# Tuning a minibinder against a deazaflavin-dependent oxidoreductase

The target is a nitroreductase family deazaflavin-dependent oxidoreductase from Actinomycetes.

Target sequence: MPTPADRWRQAVRVSNRVEAWQLRVLGTSGVALLRRRTVLLLETVGRRTGKRRRAPVTYFADDGGFVIGGGAGGMTKVDWVANLRHHPTARVWVRRRRFDVTVTELVGADRDAAHARAQHRFPEIEKYERVSGRTIPYFRLSP

Starting minibinder: SEEEDVEDLLNYLVKVYGPRMTEWGLEEARKKLGADADPMAIVTYAAFYLKALSDMLAGNEAD

Here is the predicted structure of the unmutated complex.
Amino acid sequence: MPTPADRWRQAVRVSNRVEAWQLRVLGTSGVALLRRRTVLLLETVGRRTGKRRRAPVTYFADDGGFVIGGGAGGMTKVDWVANLRHHPTARVWVRRRRFDVTVTELVGADRDAAHARAQHRFPEIEKYERVSGRTIPYFRLSP
Amino acid sequence: SEEEDVEDLLNYLVKVYGPRMTEWGLEEARKKLGADADPMAIVTYAAFYLKALSDMLAGNEAD
């Protein structure tokens, strides 16, 4: 018999697959619209497995490119942040368009500016970093 | 049993988010539903809350 955790995990997996499909095909998703987020689908290659992994990610437009923040997932099995740090290229679907992008991790003042933008949109981010003990990394994706 | 089911989901949340984040989700659930609400409802709400926090910037990987 599946446990409550098994049922929850499976529901999340199905929801993530549906959202990924919606983002590829429709350029948005039901979840993104409900939560009023601009979301892209990020595809990275797993460092250890070589497998392609896809995740919906909130983005901020940045003069021809996109800024994203990572680390919110916290799960030990998959971390697209580590994949981007190892292999700083990716594929994204944004508004029904596919782009191959180069990835630059934002540091110093550039990171601080991205973080301020994210905090303005999601005030909970300050408490998240404090409670989790994690520092959210930010990346610029350039077509 | 219901107690075992509640503990199962709670342990999963602790595994995924850690104890401090999980306590944050539980506190939000108690504020929303009342501290005397059904324990499974509390833990389920916390799961939704923590997923929403996690999805602010990035969701979990799709298979």
């Amino acid at each position: 018999m599946p446990t409550p955790a098994d049922r929850w995990r499976q529901a999340v997996r199905v929801s993530n697959r549906v959202e990924a499909w919606q983002l590829r095909v429709l350029g948005t998703s039901g979840v993104a619209l409900l939560r009023r987020r601009t979301v892209l689908l990020l595809e990275t290659v797993g460092r250890r497995t070589g497998k392609r992994r896809r995740a919906p990610v909130t983005y901020f437009a940045d003069d021809g490119g996109f800024v994203i923040g990572g680390g919110a997932g916290g799960m030990t099995k998959v971390d697209w942040v580590a994949n981007l740090r190892h292999h700083p290229t990716a594929r994204v679907w944004v508004r029904r368009r596919r782009f191959d992008v180069t990835v630059t991790e934002l540091v110093g003042a550039d990171r601080d500016a991205a973080h301020a933008r994210a905090q303005h949109r999601f005030p909970e981010i300050e408490k998240y970093e404090r409670v989790s003990g994690r520092t959210i990394p930010y990346f610029r994706l350039s077509p | 049993s219901e107690e075992e089911d509640v503990e199962d989901l709670l342990n999963y949340l602790v595994k995924v988010y850690g104890p401090r984040m999980t306590e944050w989700g539980l506190e939000e659930a108690r504020k929303k539903l009342g501290a005397d609400a059904d324990p499974m409802a509390i833990v389920t709400y916390a799961a939704f809350y923590l997923k929403a926090l996690s999805d602010m910037l990035a969701g979990n990987e799709a298979d």

Every structure and binding change here is a computational prediction, with no measurement to confirm it.

## Candidate 1: A47P

Ala47, in the binder's third helix, rests against the target's Trp8. With proline in its place, the candidate is predicted to underperform the incumbent, our starting design.

Pro47 still touches Trp8, but the binder's Leu9 no longer does, and its Asp8 leaves the target's Pro4. Proline lacks the backbone NH that a helix uses for hydrogen bonding, so it probably strains the scaffold.

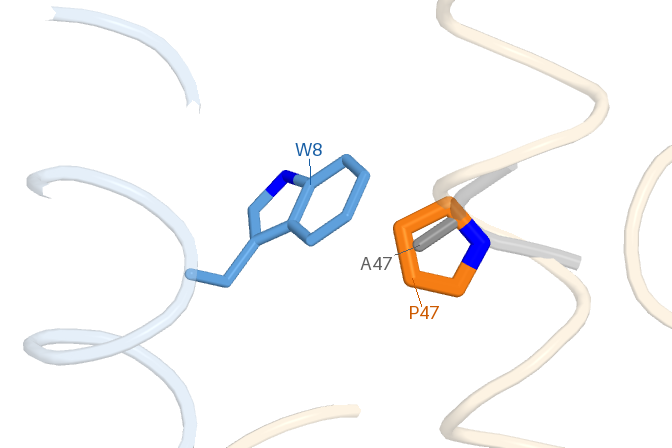
A47P beside the target's Trp8, with the old side chain in gray, the new one in orange and target residues in blue. In every panel, a dashed line is a polar contact in that particular model; a bond that most other predictions lack is treated as absent in the text.

## Candidate 2: D5V/L57W

Asp5, in the binder's first helix, touches the target's Pro4. Leu57, in the third, sits among the target's Gly69, Phe122, Ile125 and Ile136 and forms a backbone hydrogen bond with Thr58. The pair of mutations makes the predicted hold on the target far looser.

Val5 keeps Pro4. Trp57 reaches the target's Phe60 and Ala118 but gives up Ile136 and the backbone bond. Its ring may be too bulky here, though neither mutation is tested alone.

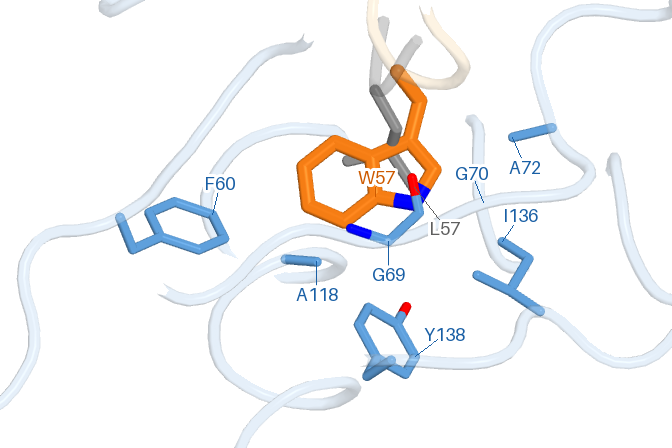
L57W with the target's Phe60, Gly69, Ala118 and Ile136.

## Candidate 3: E61Q

Glu61, in the binder's tail, forms a salt bridge with Arg53 on a target strand. If we introduce glutamine, predicted binding holds about steady.

The neutral amide cannot keep the salt bridge, but Gln61 still lies against Arg53, and its backbone hydrogen-bonds to the target's Asn16. The new bond may offset the loss. A tie leaves the incumbent in place.

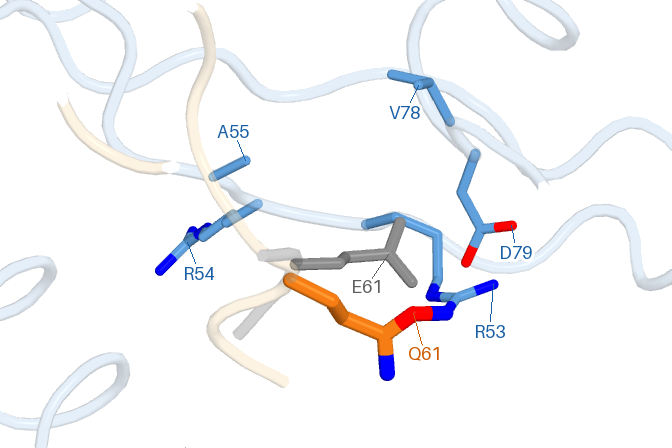
E61Q with the target's Arg53, Arg54 and Ala55.

## Candidate 4: M40L

Met40, in the binder's third helix, leans on the target's Pro4. The leucine version is predicted to fall behind the incumbent.

Leu40 finds no lasting contact with the target, and a new backbone bond from the binder's Val16 to the target's Met75 does not rescue the design. Leucine is also hydrophobic, but it is shorter and branched, so it may lack the reach or fit of methionine.

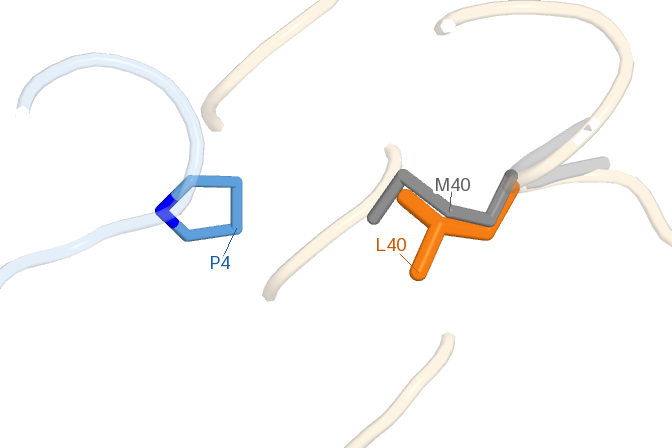
M40L near the target's Pro4.

## Candidate 5: A47V

This time the binder's Ala47, against the target's Trp8, becomes valine. The computed grip is about as tight as before.

Val47 keeps the contact, and the binder's Tyr12 gains a hydrogen bond to Trp8. Meanwhile its Leu9 slips off Trp8 and its Met40 off Pro4, so losing those contacts is not always costly. Unlike proline, valine preserves the backbone NH, which may be why it is tolerated.

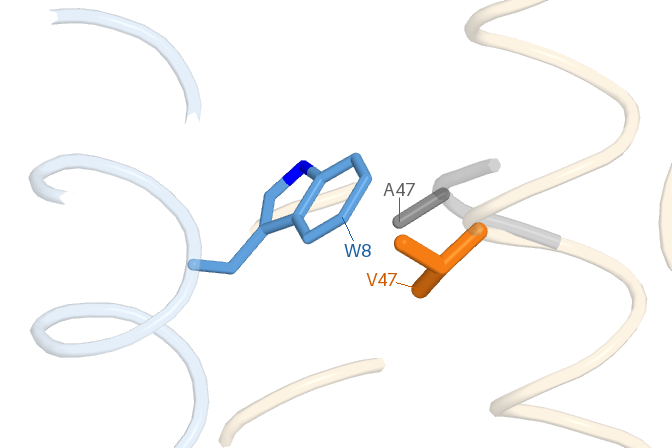
A47V beside the target's Trp8.

## Candidate 6: A58N

Ala58, at the end of the binder's third helix, touches the target's Trp80. Put asparagine there, and the model shows essentially unchanged binding.

Asn58 hydrogen-bonds to the target's Thr58, Gly69 and Trp80, while the binder's Met56 loses its backbone bond to Thr58. Polar groups must shed water to pair up, which may explain why the extra bonds bring no clear gain.

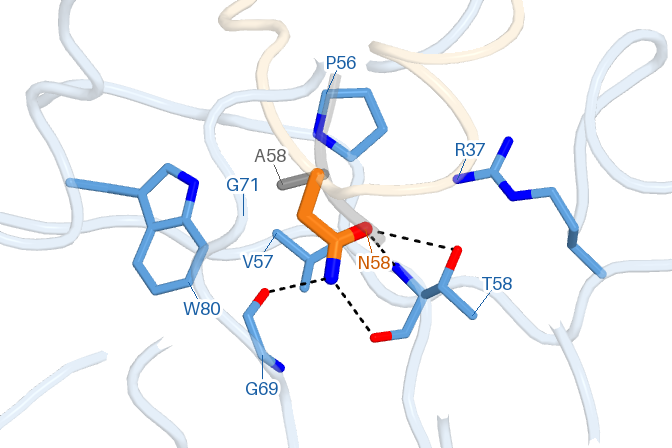
A58N with the target's Val57, Thr58, Gly69 and Trp80.

## Candidate 7: D5W/R20Y

The binder's Asp5 touches the target's Pro4. Arg20, in its second helix, lies against the target's Val131 and hydrogen-bonds to that residue's backbone. With both made aromatic, the candidate ranks below the incumbent in the prediction.

Trp5 adds no new partner, and Tyr20 only grazes Val131, without the hydrogen bond. That weakened contact is a plausible cause, but the tryptophan could share the blame.

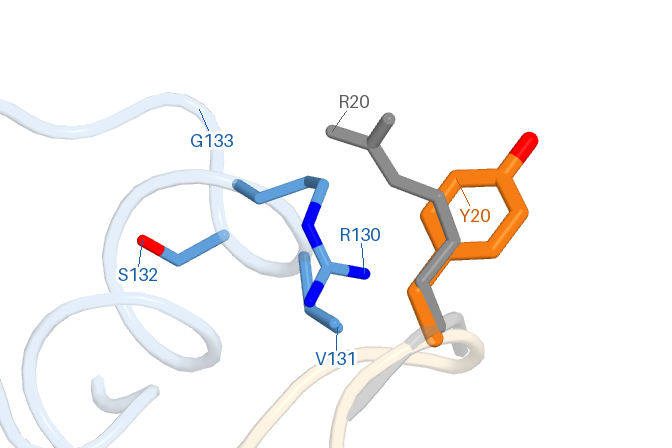
R20Y near the target's Arg130, Val131 and Ser132.

## Candidate 8: L57K

The binder's Leu57, tucked against the target's Gly69, Phe122, Ile125 and Ile136, becomes lysine. The modelled hold loosens.

Lys57 retains only Ile125, and the backbone bond to the target's Thr58 disappears. A charged amine is likely a poor guest among these greasy side chains. Together with the tryptophan result, this suggests a site suited to a medium-sized hydrophobic residue.

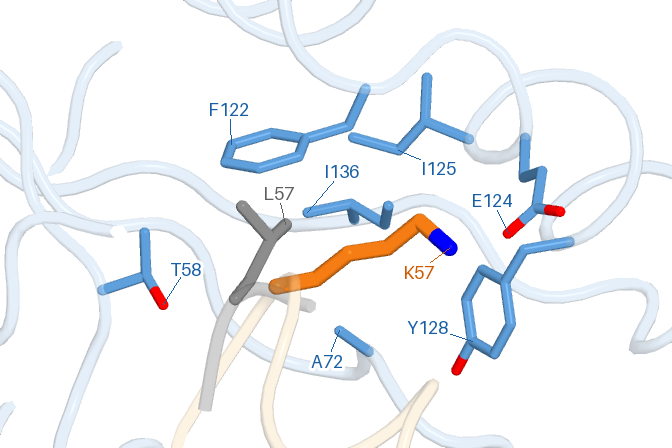
L57K with the target's Thr58, Phe122, Ile125 and Ile136.

## Candidate 9: R20W/N60Y

The binder's Arg20 contacts the target's Val131, while Asn60, in the tail, bonds through its backbone to the target's Asn16. If we introduce tryptophan and tyrosine, predicted binding tightens. This becomes the incumbent, and both mutations carry forward.

Trp20 covers the target's Tyr128 and Val131, as the binder's Met21 lets go of them. Tyr60 lies against Asn16, Glu19 and Pro56, hydrogen-bonding to Glu19 and the Asn16 backbone. The binder's Glu27 also gains a salt bridge to the target's Lys127. Both rings plausibly bury more surface, but we cannot divide the credit.

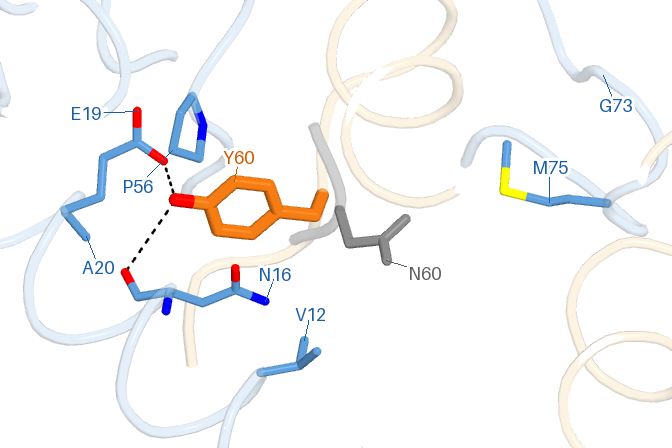
N60Y with the target's Asn16, Glu19 and Pro56.

## Candidate 10: Y17W

Tyr17, in the binder's first helix, only brushes the target's Met75. Tryptophan here is predicted to do worse than the new incumbent.

Trp17 reaches the target's Gly73 and Gly74. Elsewhere, the binder's Trp24 loses the target's Glu124, its Met56 loses Ile125, and the bridge to Lys127 breaks. The larger ring may nudge the binder away from more useful contacts.

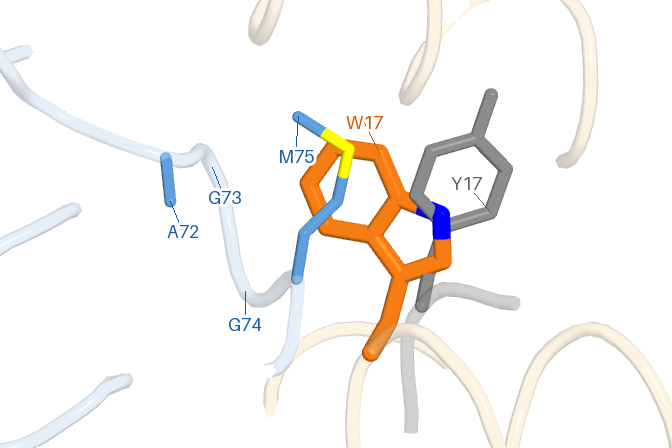
Y17W near the target's Gly73, Gly74 and Met75.

## Candidate 11: L9E/A62G

Leu9, in the binder's first helix, nestles against the target's Pro4 and Trp8. Ala62, in the tail, pairs backbone to backbone with the target's Arg54. After both changes, the predicted hold is far weaker.

The model cannot settle on a reliable pose, so there are no new contacts to read. Glutamate would put charge on a hydrophobic patch, and glycine would make the tail floppier. Either or both could be responsible.

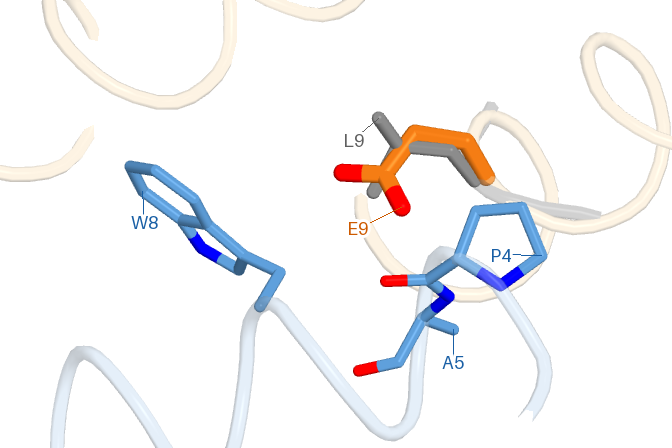
L9E, laid onto the earlier design's pose, with the target's Pro4, Ala5 and Trp8.

## Candidate 12: Y12A

From the binder's first helix, Tyr12 spreads across the target's Ala5, Trp8 and Arg9. Trim it to alanine, and computed binding drops sharply.

Ala12 hardly reaches those residues, and the binder's Asp55 loses its salt bridge to the target's Arg35. A methyl group cannot cover what a ring does, so Tyr12 looks like an anchor on this target helix.

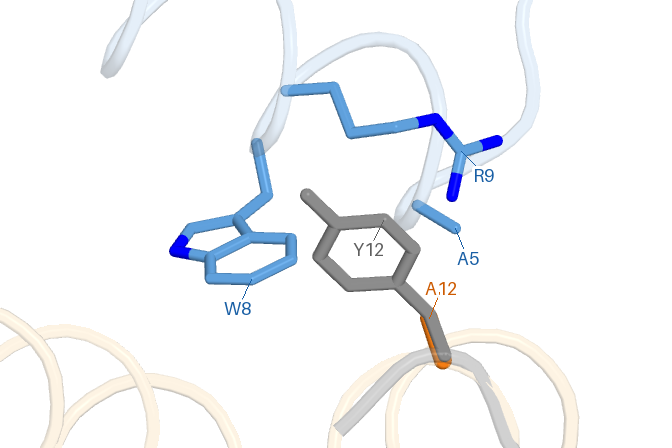
Y12A with the target's Ala5, Trp8 and Arg9.

## Candidate 13: D5E

The binder's Asp5, beside the target's Pro4, lengthens to glutamate. The prediction puts this candidate roughly level with the incumbent, which stays.

Glu5 keeps the charge and the contact. Farther off, a backbone bond to the target's Arg37 passes from the binder's Asp55 to its Ala52. This end of the helix seems indifferent to the length of the acid.

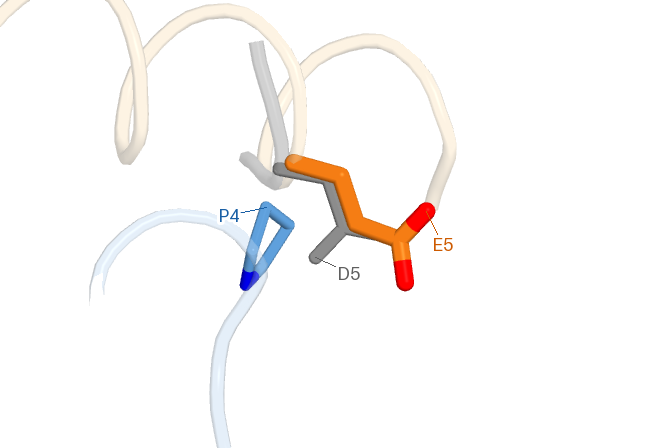
D5E beside the target's Pro4.

## Candidate 14: W24F

Trp24, in the binder's second helix, lies across the target's Glu124, Lys127 and Tyr128. With phenylalanine, the modelled grip becomes much looser.

Phe24 keeps Lys127 and picks up Val131, but leaves Glu124 and Tyr128. The binder's Glu27 also loses its salt bridge, and its Leu53 loses Glu124. Aromatic character alone appears insufficient: this surface probably needs the breadth of tryptophan.

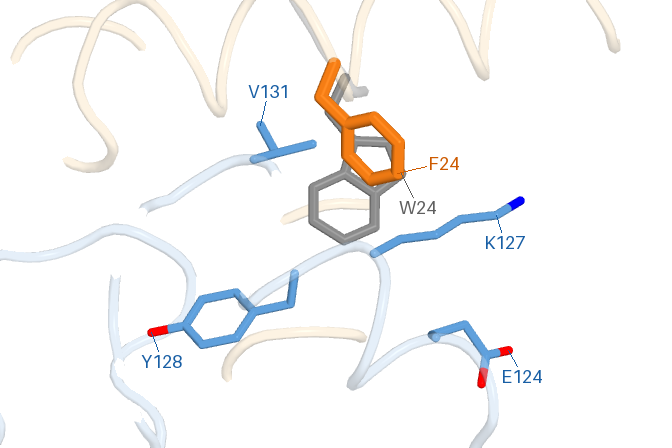
W24F with the target's Glu124, Lys127, Tyr128 and Val131.

## Candidate 15: E61D

The binder's Glu61 rests on the target's Arg53 and forms a salt bridge with it. If we shorten it to aspartate, we see tighter predicted binding. E61D joins R20W/N60Y in the incumbent.

Asp61 keeps the bridge. The binder's Asp63 gains a hydrogen bond to the backbone of the target's Arg54, and its Met56 meets Arg37. Since glutamine only tied, the benefit may come from holding the charge on a shorter arm, seating the tail better along the strand.

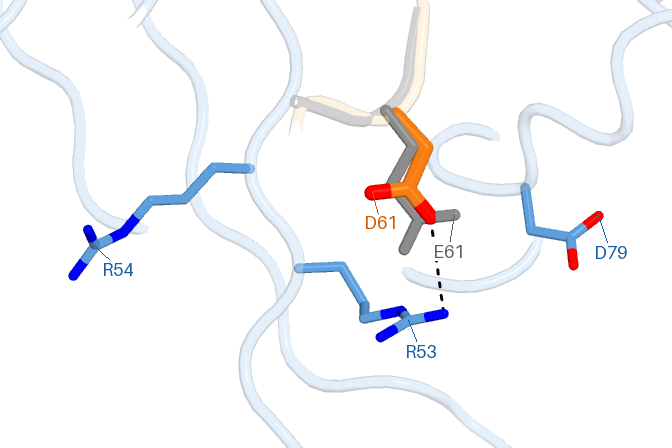
E61D with the target's Arg53, Arg54 and Asp79.

## Candidate 16: D5F/Y12H

The binder's Asp5 touches the target's Pro4, and its Tyr12 covers Ala5, Trp8 and Arg9. With phenylalanine and histidine in their places, the candidate is predicted to trail the incumbent.

Phe5 stays on Pro4, while His12 retains only Ala5. Losing coverage of Trp8 and Arg9 echoes the alanine result, although Phe5 may contribute too.

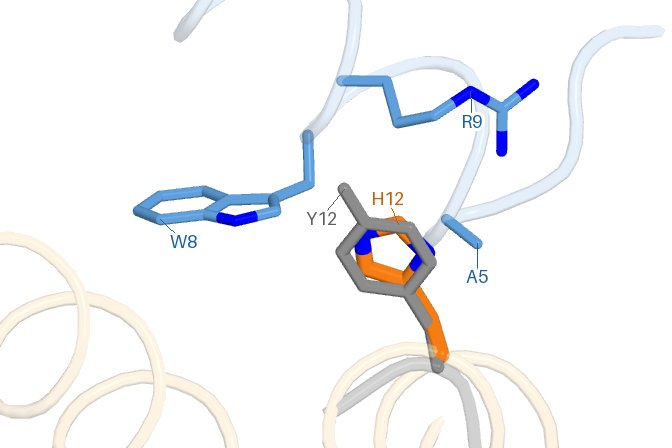
Y12H with the target's Ala5, Trp8 and Arg9.

## Candidate 17: W24F/A58F

The binder's Trp24 spans the target's Glu124, Lys127 and Tyr128, and the backbone of its Ala58 now bonds to the target's Trp80. Changing both to phenylalanine greatly weakens the computed hold.

Phe24 just skims Lys127. Phe58 reaches the target's Gly70, Gly71, Tyr128 and Ile136, but the Trp80 bond and the bridges to Lys127 and Arg35 are gone. W24F was already very costly alone, so we learn only that Phe58 does not rescue it.

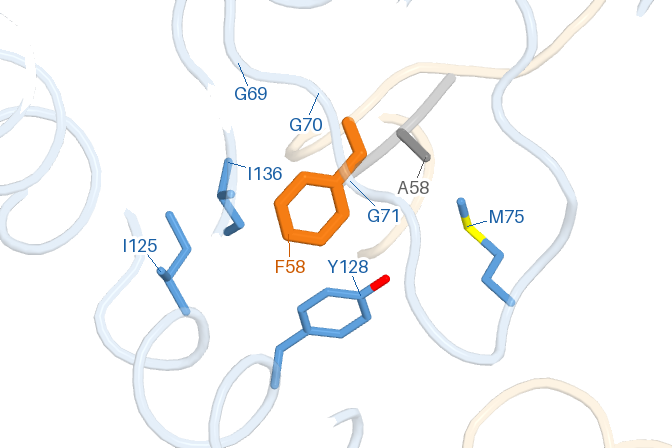
A58F with the target's Gly70, Gly71, Tyr128 and Ile136.

## Candidate 18: A58T/Y60W

The binder's Ala58 bonds to the target's Trp80, while its Tyr60 rests on Asn16 and Pro56 and hydrogen-bonds to Asn16 and Glu19. Introduce threonine and tryptophan, and predicted binding falls steeply.

Thr58 makes only glancing contact with the target's Gly69, Gly70 and Gly71. Trp60 trades all of tyrosine's partners for the target's Met75. The missing hydroxyl or threonine's branched side chain may unseat the tail, but their effects cannot be separated.

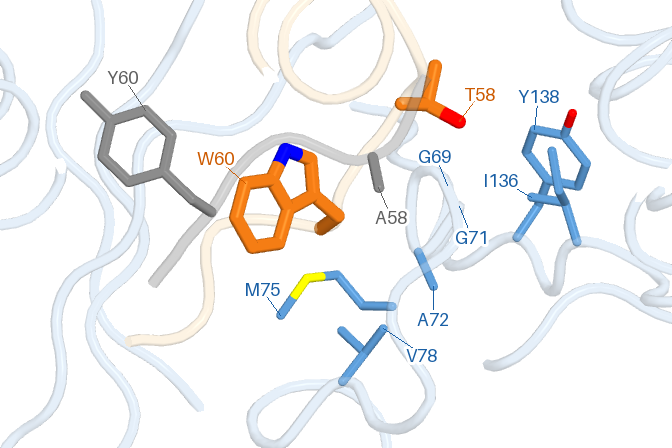
A58T/Y60W, with the old binder laid onto the new pose, near the target's Gly69, Gly71 and Met75.

## What this target wants

The best design is candidate 15, carrying R20W/N60Y/E61D. It is predicted to bind better than the start, with a confidently modelled interface.

Final sequence: SEEEDVEDLLNYLVKVYGPWMTEWGLEEARKKLGADADPMAIVTYAAFYLKALSDMLAGYDAD

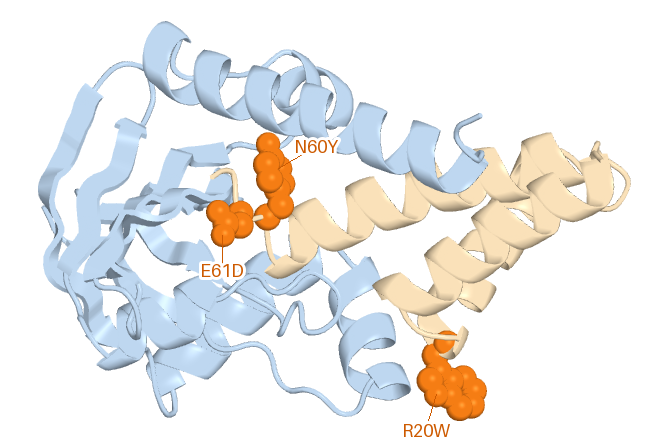
The final complex, with the target in pale blue, the binder in pale orange and the side chains that differ from the start as orange spheres.

The predictions favor broad aromatic rings on the target's helices. The clearest cases are the binder's Tyr12, over Ala5, Trp8 and Arg9, and its Trp24, over Glu124, Lys127 and Tyr128. Trp20 on the target's Val131 and Tyr60 by its Asn16, Glu19 and Pro56 are favored as a pair.

Around these anchors, the models favor keeping the binder's hydrophobic Leu9, Met40 and Leu57, the last of which ends up against the target's Tyr128. They also favor acids facing the target's basic residues: Asp61 at Arg53 has direct support, and the best design also pairs Glu27 with Lys127 and Asp55 with Arg35. Glu5, Val47, Asn58 and Gln61 are each tolerated in the binder without a clear gain.

The predictions argue against smaller side chains at binder positions 12 and 24, proline at 47, lysine at 57 and tryptophan at 17. More tentatively, because they come with other mutations, they disfavor glutamate at 9 and tryptophan at 57 or 60. Extra bulk appears to pay only where it leaves the rest of the interface well seated.